# Changing a nanobody against a Streptomyces ABM domain protein

The target is an ABM domain-containing protein from Streptomyces.

Target sequence: MIARSWKVWTTVELAEQVAPYLERTGVGRARDTAGNQGAILMRRPAADGTVEFWLLTFWESEEAIRAFAGDDVGRAVLYPEDEAHFTRAAAEVDHFAVVTEG

Starting nanobody (VHH), numbered sequentially along the chain: QVQLVESGGGSVQAGGSLRLSCAASGSLSRINVLGWFRQAPGKEREGVAALFTRSGNTYYANSVKGRFTVSLDNAKNTVYLQMNSLKPEDTALYYCAAAEEFYLDWENPGIYDYWGQGTQVTVSA

Structure prediction before any mutation:
Amino acid sequence: MIARSWKVWTTVELAEQVAPYLERTGVGRARDTAGNQGAILMRRPAADGTVEFWLLTFWESEEAIRAFAGDDVGRAVLYPEDEAHFTRAAAEVDHFAVVTEG
Amino acid sequence: QVQLVESGGGSVQAGGSLRLSCAASGSLSRINVLGWFRQAPGKEREGVAALFTRSGNTYYANSVKGRFTVSLDNAKNTVYLQMNSLKPEDTALYYCAAAEEFYLDWENPGIYDYWGQGTQVTVSA
Repeated sequence: MIARSWKVWTTVELAEQVAPYLERTGVGRARDTAGNQGAILMRRPAADGTVEFWLLTFWESEEAIRAFAGDDVGRAVLYPEDEAHFTRAAAEVDHFAVVTEG
Repeated sequence: QVQLVESGGGSVQAGGSLRLSCAASGSLSRINVLGWFRQAPGKEREGVAALFTRSGNTYYANSVKGRFTVSLDNAKNTVYLQMNSLKPEDTALYYCAAAEEFYLDWENPGIYDYWGQGTQVTVSA
């Protein structure tokens, strides 16, 4: 199982809108892709006064990730509407082999 | 890797028009923000216009709104800045820039990863 890690930032004022937006887009599209094993969306205050959102998606294989993200699997999947929701979005995505699940 | 080359600069009288071109070598598929900046002698580099590649939305400095238009021709891999109703205050070295990461703060030159060499625009009274 592979964990795919992605982060975005928004203002305190927008944070309540960003959660349902990410649920419809990043989480929803990942969970609808064959080979997806789950998704976790988390948030915390950032040091610069913004709100950080962290999206972890779980995948059975790299091939499943390609079906979601395209051939450049290390690149974030971004949408036109992101501009209205984020002040910053990571362009690159980290991947991890899952060693242990609790 | 993206390389940016500006062209189309020159001298024009006030009220005139110029179109700047920024030819990109390499793929723009990883680019999220395309910007135009300018620097007049003795002044700091300032943001002029930006295009956000995912939305197609454009943004402008207040000093150029209604006069300048940024656009992207994907087929030619070229960014344009159409400059109309030019004023002597528009005289500057103009730069094209590209950012891989999405930042809403398009006026901040620190977000951009790739820069062109600049093209001179001179507007005489």

All structures and outcomes here were computed, not measured in experiments.

## Candidate 1: E101Q

Introduced into the starting nanobody, the first template, E101Q was a large setback for predicted binding. In CDR3, E101 had formed a salt bridge with target R88 and rested against target A91. With glutamine, the complex could not be modelled reliably. Glutamine has nearly the same shape but no charge, which suggested that the charge mattered.

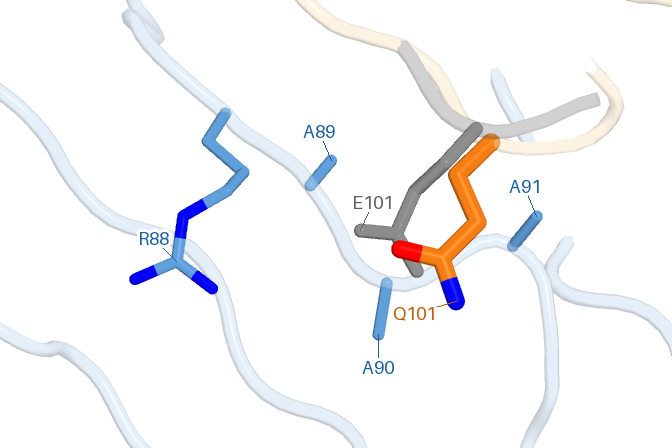
E101Q near target R88, A90 and A91, with the old side chain gray, the new one orange and the target's residues blue. Throughout, dashed lines are the polar contacts of just the one model drawn; the description keeps to bonds found in a majority of the models.

## Candidate 2: S55T

Relative to the template, S55T made the predicted interaction much weaker. S55, in CDR2, had lain against target P80 and hydrogen-bonded to target E83. Threonine keeps the hydroxyl, yet no dependable binding mode emerged. Its extra methyl group may not have fitted so close to the proline.

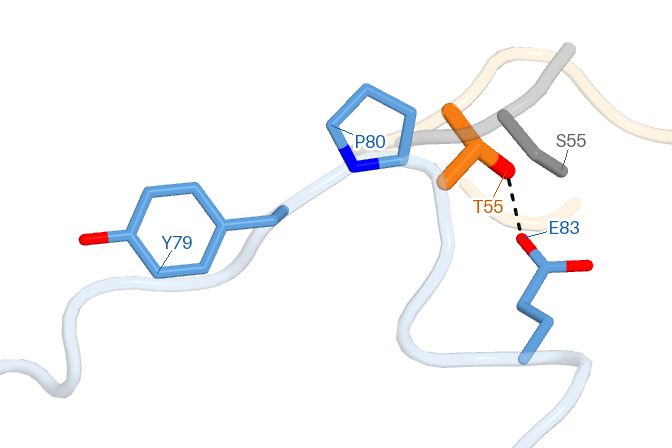
S55T beside target Y79, P80 and E83.

## Candidate 3: Y59M + F102G

In silico, Y59M + F102G sharply lowered the expected affinity. Y59 in CDR2 had touched and hydrogen-bonded to target E83. F102 in CDR3 had covered target E83, F86, R88 and A89, with a backbone hydrogen bond to A89. The pair removed a hydroxyl and a large hydrophobic side chain, and either loss could explain why the nanobody found no convincing position.

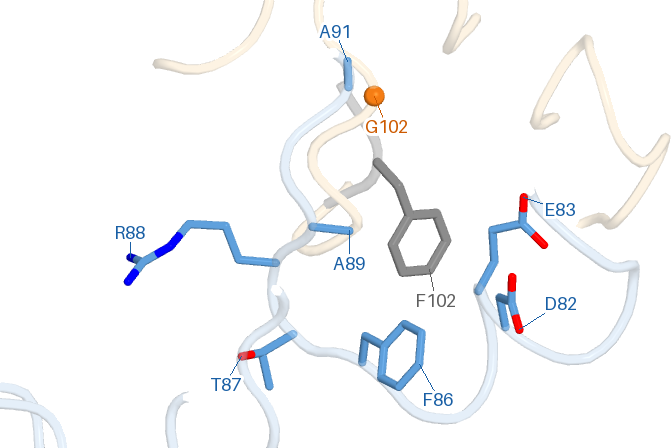
F102G among target E83, F86, R88 and A89.

## Candidate 4: L104R

L104R was a large improvement for predicted binding. L104, in CDR3, had leaned on target T87 and shared a backbone hydrogen bond with it. Arginine kept both contacts and added hydrogen bonds to the backbone of target E83 and F86. Exposed carbonyls around the end of a helix suit a long, positively charged donor, which probably explained the gain. This candidate became the template.

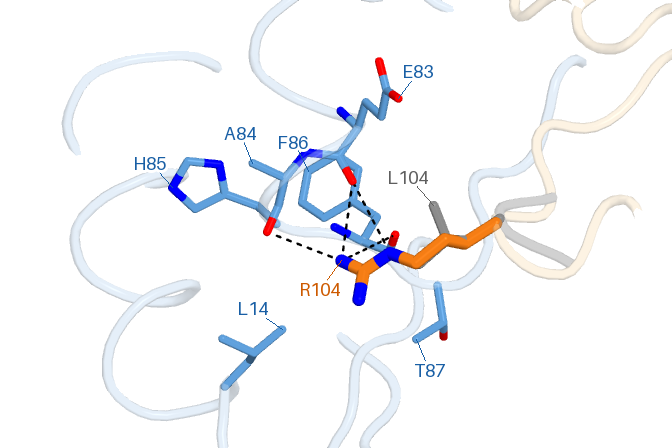
L104R beside target E83, F86 and T87.

## Candidate 5: N32L + R104M

N32L + R104M weakened the predicted interaction and was not kept. In CDR1, N32 had only grazed target R75 and L78, whereas leucine settled against L78. M104 touched target E83 and T87 and kept the backbone bond to T87, but its side chain could not donate arginine's hydrogen bonds. Binder E101 also lost its salt bridge to target R88. The new contacts apparently did not repay these polar losses.

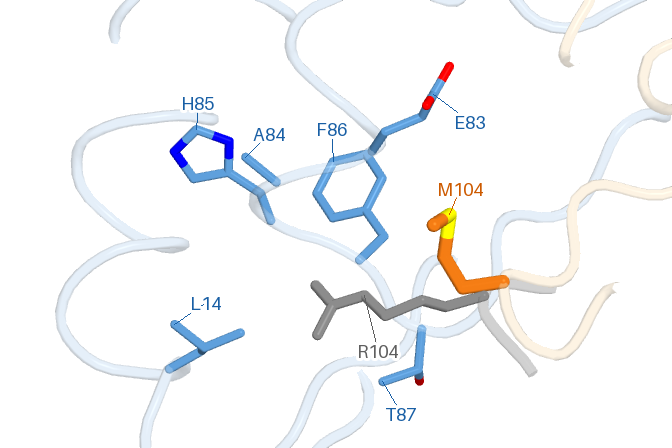
R104M beside target E83, F86 and T87.

## Candidate 6: S29F + F102W

S29F + F102W was expected to lower affinity greatly. S29 in CDR1 had no lasting contact, while phenylalanine reached target D72 and R75. W102 kept the phenylalanine's contacts and also lay against target A89. However, binder R30 no longer rested on target R75, and binder R104 lost its bond to the target's F86 backbone. One or both larger rings may have displaced useful neighbours.

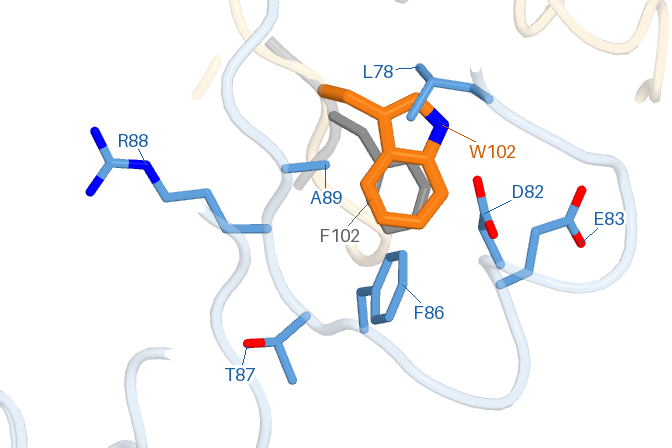
F102W among target E83, F86, T87, R88 and A89.

## Candidate 7: Y103H + R104M

Introduced together, Y103H + R104M set predicted binding back. Y103, in CDR3, had both lain against target R88 and hydrogen-bonded to it, and the shorter histidine kept only the packing. M104 again lacked arginine's bonds to the target backbone, and the salt bridge from binder E101 to target R88 again disappeared. Polar contacts were lost at both positions, so neither change could be singled out.

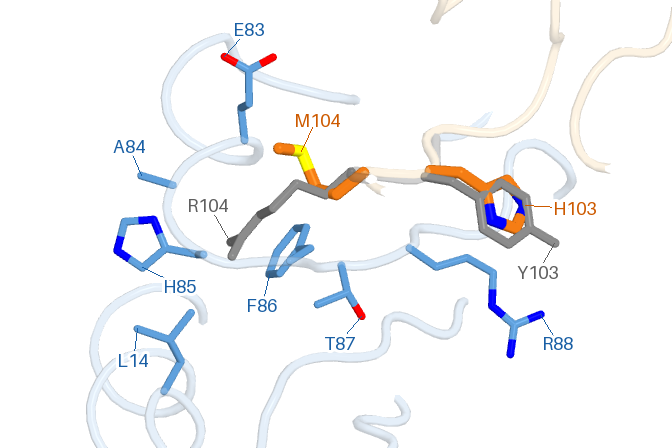
Y103H + R104M near target E83, F86, T87 and R88.

## Candidate 8: N32S + F102L

Relative to the template, N32S + F102L made the predicted interaction stronger. S32 only brushed target L78. L102 kept the backbone bond to target A89 and the contact with E83, but traded packing on target F86, T87 and R88 for D82 and A89. Binder R104 lost its bond to the target's F86 backbone. An aromatic ring at 102 was evidently dispensable, though the gain could not be assigned to either change. Both entered the template.

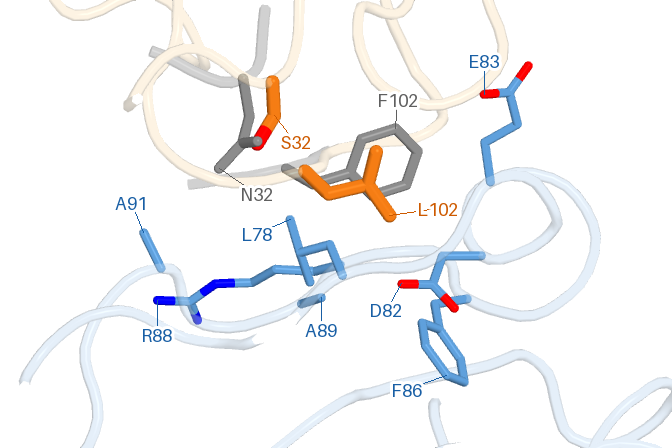
N32S + F102L near target L78, D82, E83 and A89.

## Candidate 9: D105N

In silico, D105N left the expected affinity about the same. Neither aspartate nor asparagine at this CDR3 position made a lasting contact with the target, consistent with the charge mattering little. The template kept D105.

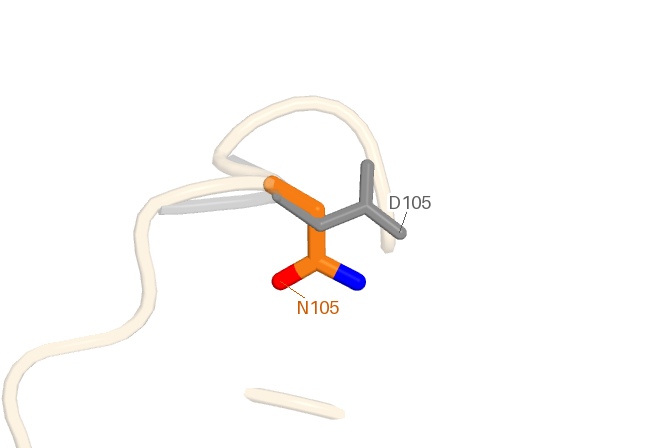
D105N, with no target residue close enough to be drawn.

## Candidate 10: S32Q + R104H

S32Q + R104H was a setback for predicted binding. Q32 pressed on target L78, which serine had hardly reached, while binder R54 lost its contact with that leucine. H104 kept the contacts with target T87 and added packing on E83. The contacts gave no clear cause, although histidine is shorter than arginine and usually uncharged, so it may have suited this acidic patch less well.

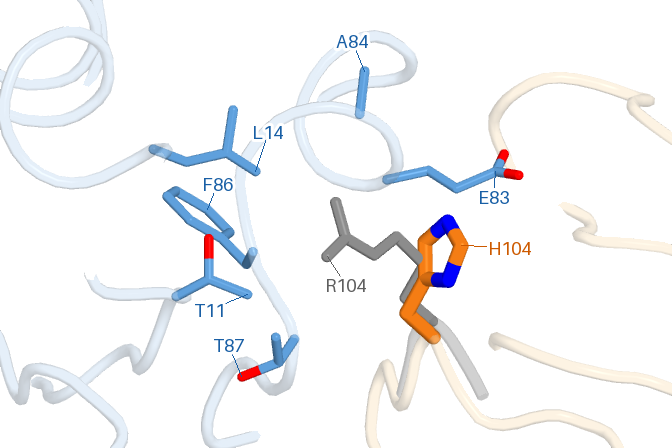
R104H beside target E83, F86 and T87.

## Candidate 11: Y103D + R104L

Y103D + R104L made the modelled interaction weaker. D103 touched target R88 but, despite its opposite charge, formed no salt bridge and lost tyrosine's hydrogen bond. L104 lay against target E83 and T87, keeping the backbone bond to T87. Binder S55 also came away from target P80, and binder L102 from target E83. The return to leucine probably contributed, since it had been the poorer residue in candidate 4.

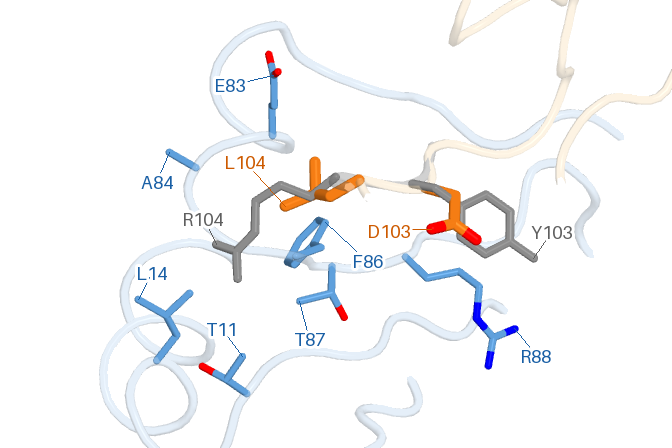
Y103D + R104L near target E83, T87 and R88.

## Candidate 12: S55R + E101Y

S55R + E101Y was expected to reduce affinity severely. Arginine replaced the small serine that had fitted against target P80 and bonded to E83. Tyrosine removed the charge that had paired with target R88, beside A90 and A91. No reliable complex was obtained, just as when either position had been changed alone.

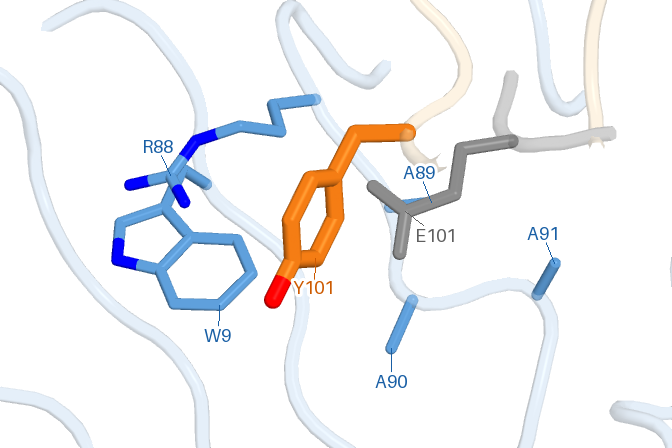
E101Y near target R88, A90 and A91.

## Candidate 13: F52Y + N57Y

Introduced into CDR2, F52Y + N57Y worsened predicted binding. Y52 rested on target E83 as phenylalanine had, gaining no hydrogen bond from its hydroxyl. Y57 scarcely reached E83, whereas asparagine had hydrogen-bonded to it. Some CDR3 packing also shifted, but that missing bond was the likeliest cost: a donor helps only if it is positioned to meet its partner.

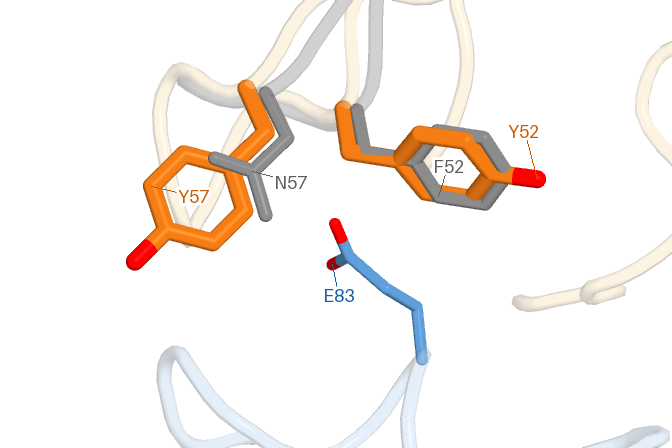
F52Y + N57Y around target E83.

## Candidate 14: F52S + Y59S

Relative to the template, F52S + Y59S made the predicted interaction far weaker. F52 had lain against target E83, and Y59 had both touched and hydrogen-bonded to it. With two serines, the nanobody could not be placed with confidence. Serine was probably too short to replace either the rings' packing or tyrosine's distant hydroxyl.

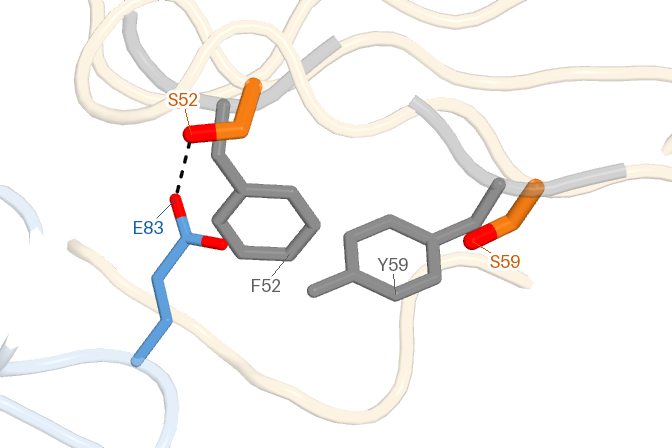
F52S + Y59S around target E83.

## Candidate 15: R54A + D105N

In silico, R54A + D105N raised the expected affinity. In CDR2, alanine touched target L78 just as arginine had, while N105 made no steady contact. Binder S32 gained a hydrogen bond to target R75, and binder L102 shifted its packing from target A89 to L78, although binder E100 lost a salt bridge with target R75.

Because D105N alone had been neutral on this template, R54A probably drove the gain. Shedding a long, charged side chain may have let the loops settle around the hydrophobic L78. Both changes were carried forward.

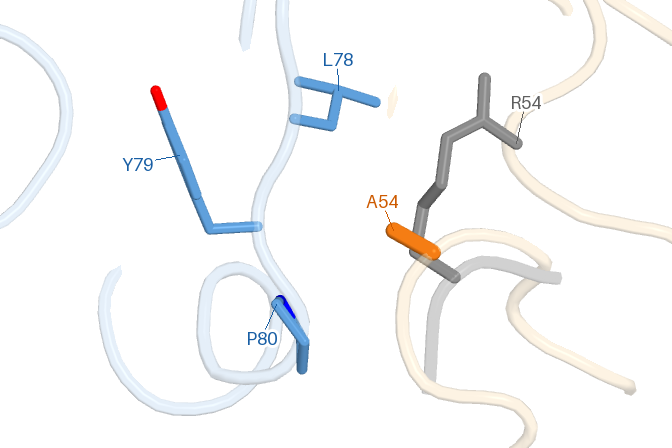
R54A beside target L78, Y79 and P80.

## Candidate 16: A54S + S55F

A54S + S55F was a major setback for predicted binding. S54 still touched target L78. F55 spread over target L78, Y79 and P80 but could not make serine's hydrogen bond to E83, and binder L102 lost contact with target L78 and D82. Although A54S may have contributed, the result fitted the earlier signs that position 55 needed a very small donor.

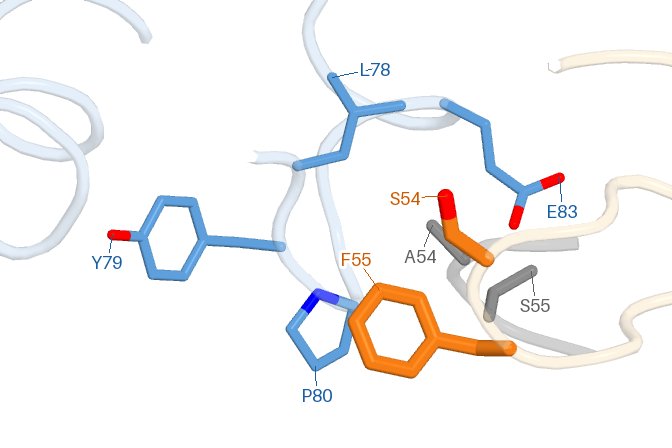
A54S + S55F beside target L78, Y79, P80 and E83.

## Candidate 17: L102F + R104Q

L102F + R104Q weakened the predicted interaction. F102 left target L78 and D82 for F86, R88 and A89, still touching E83. Q104 reproduced arginine's contacts in this template, including a hydrogen bond to the target's E83 backbone, but carried no charge. Either the altered packing or the lost charge could have been responsible.

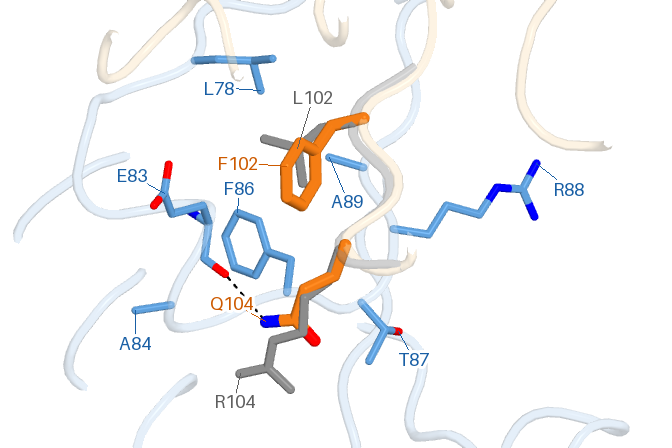
L102F + R104Q near target L78, E83, F86, T87 and R88.

## Candidate 18: L102I

In silico, L102I greatly lowered the expected affinity. Like leucine, isoleucine touched target L78, D82 and E83 and kept the backbone bond to A89, so the contacts did not explain the drop. Branching next to the backbone may have fitted this site poorly.

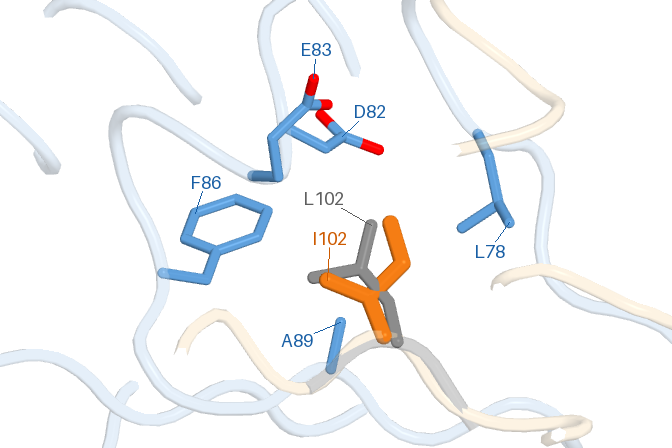
L102I among target L78, D82, E83 and A89.

## The resulting design

Candidate 15 was the best overall, with a confidently modelled interface and far better predicted binding than the starting nanobody. It carried N32S + R54A + F102L + L104R + D105N.

Final sequence: QVQLVESGGGSVQAGGSLRLSCAASGSLSRISVLGWFRQAPGKEREGVAALFTASGNTYYANSVKGRFTVSLDNAKNTVYLQMNSLKPEDTALYYCAAAEELYRNWENPGIYDYWGQGTQVTVSA

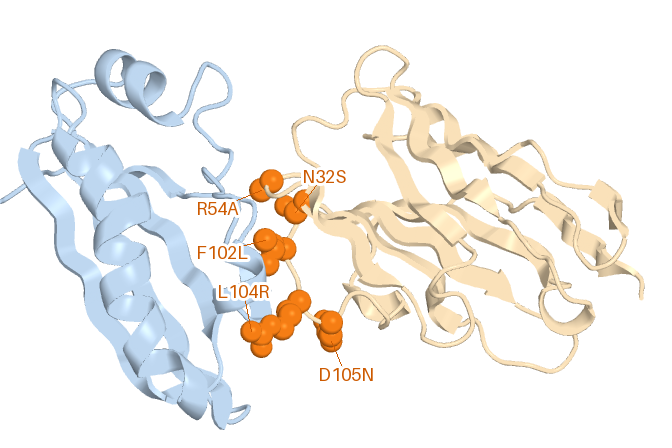
The whole final complex, with the target pale blue, the binder pale orange and side chains that differ from the start as orange spheres.

## What this target wants from a binder

The predictions favoured surrounding target E83 with hydrogen-bond donors, supplied by binder S55, N57 and Y59, with the ring of F52 alongside. Position 55 appeared especially tight, since even threonine was poorly tolerated.

Along the target's T87 to A89 strand, they favoured backbone pairing from binder positions 102 and 104, with glutamate at 101 and tyrosine at 103 engaging target R88. Arginine was preferred at 104, within reach of the target's E83 backbone. Leucine at 102 belonged to the best designs, and isoleucine was no substitute.

Near target L78, the best designs had small residues: alanine at 54 and, with less direct evidence, serine at 32. Binder R30 formed salt bridges with target D72 and E92, although it was never varied, and position 105 seemed to matter little.

The predictions argued against removing the charge at 101 or 104, enlarging 55, or stripping the rings and donors from around target E83. They also discouraged adding bulk merely to touch more of the target, because candidates that gained packing while losing established polar contacts repeatedly fared worse.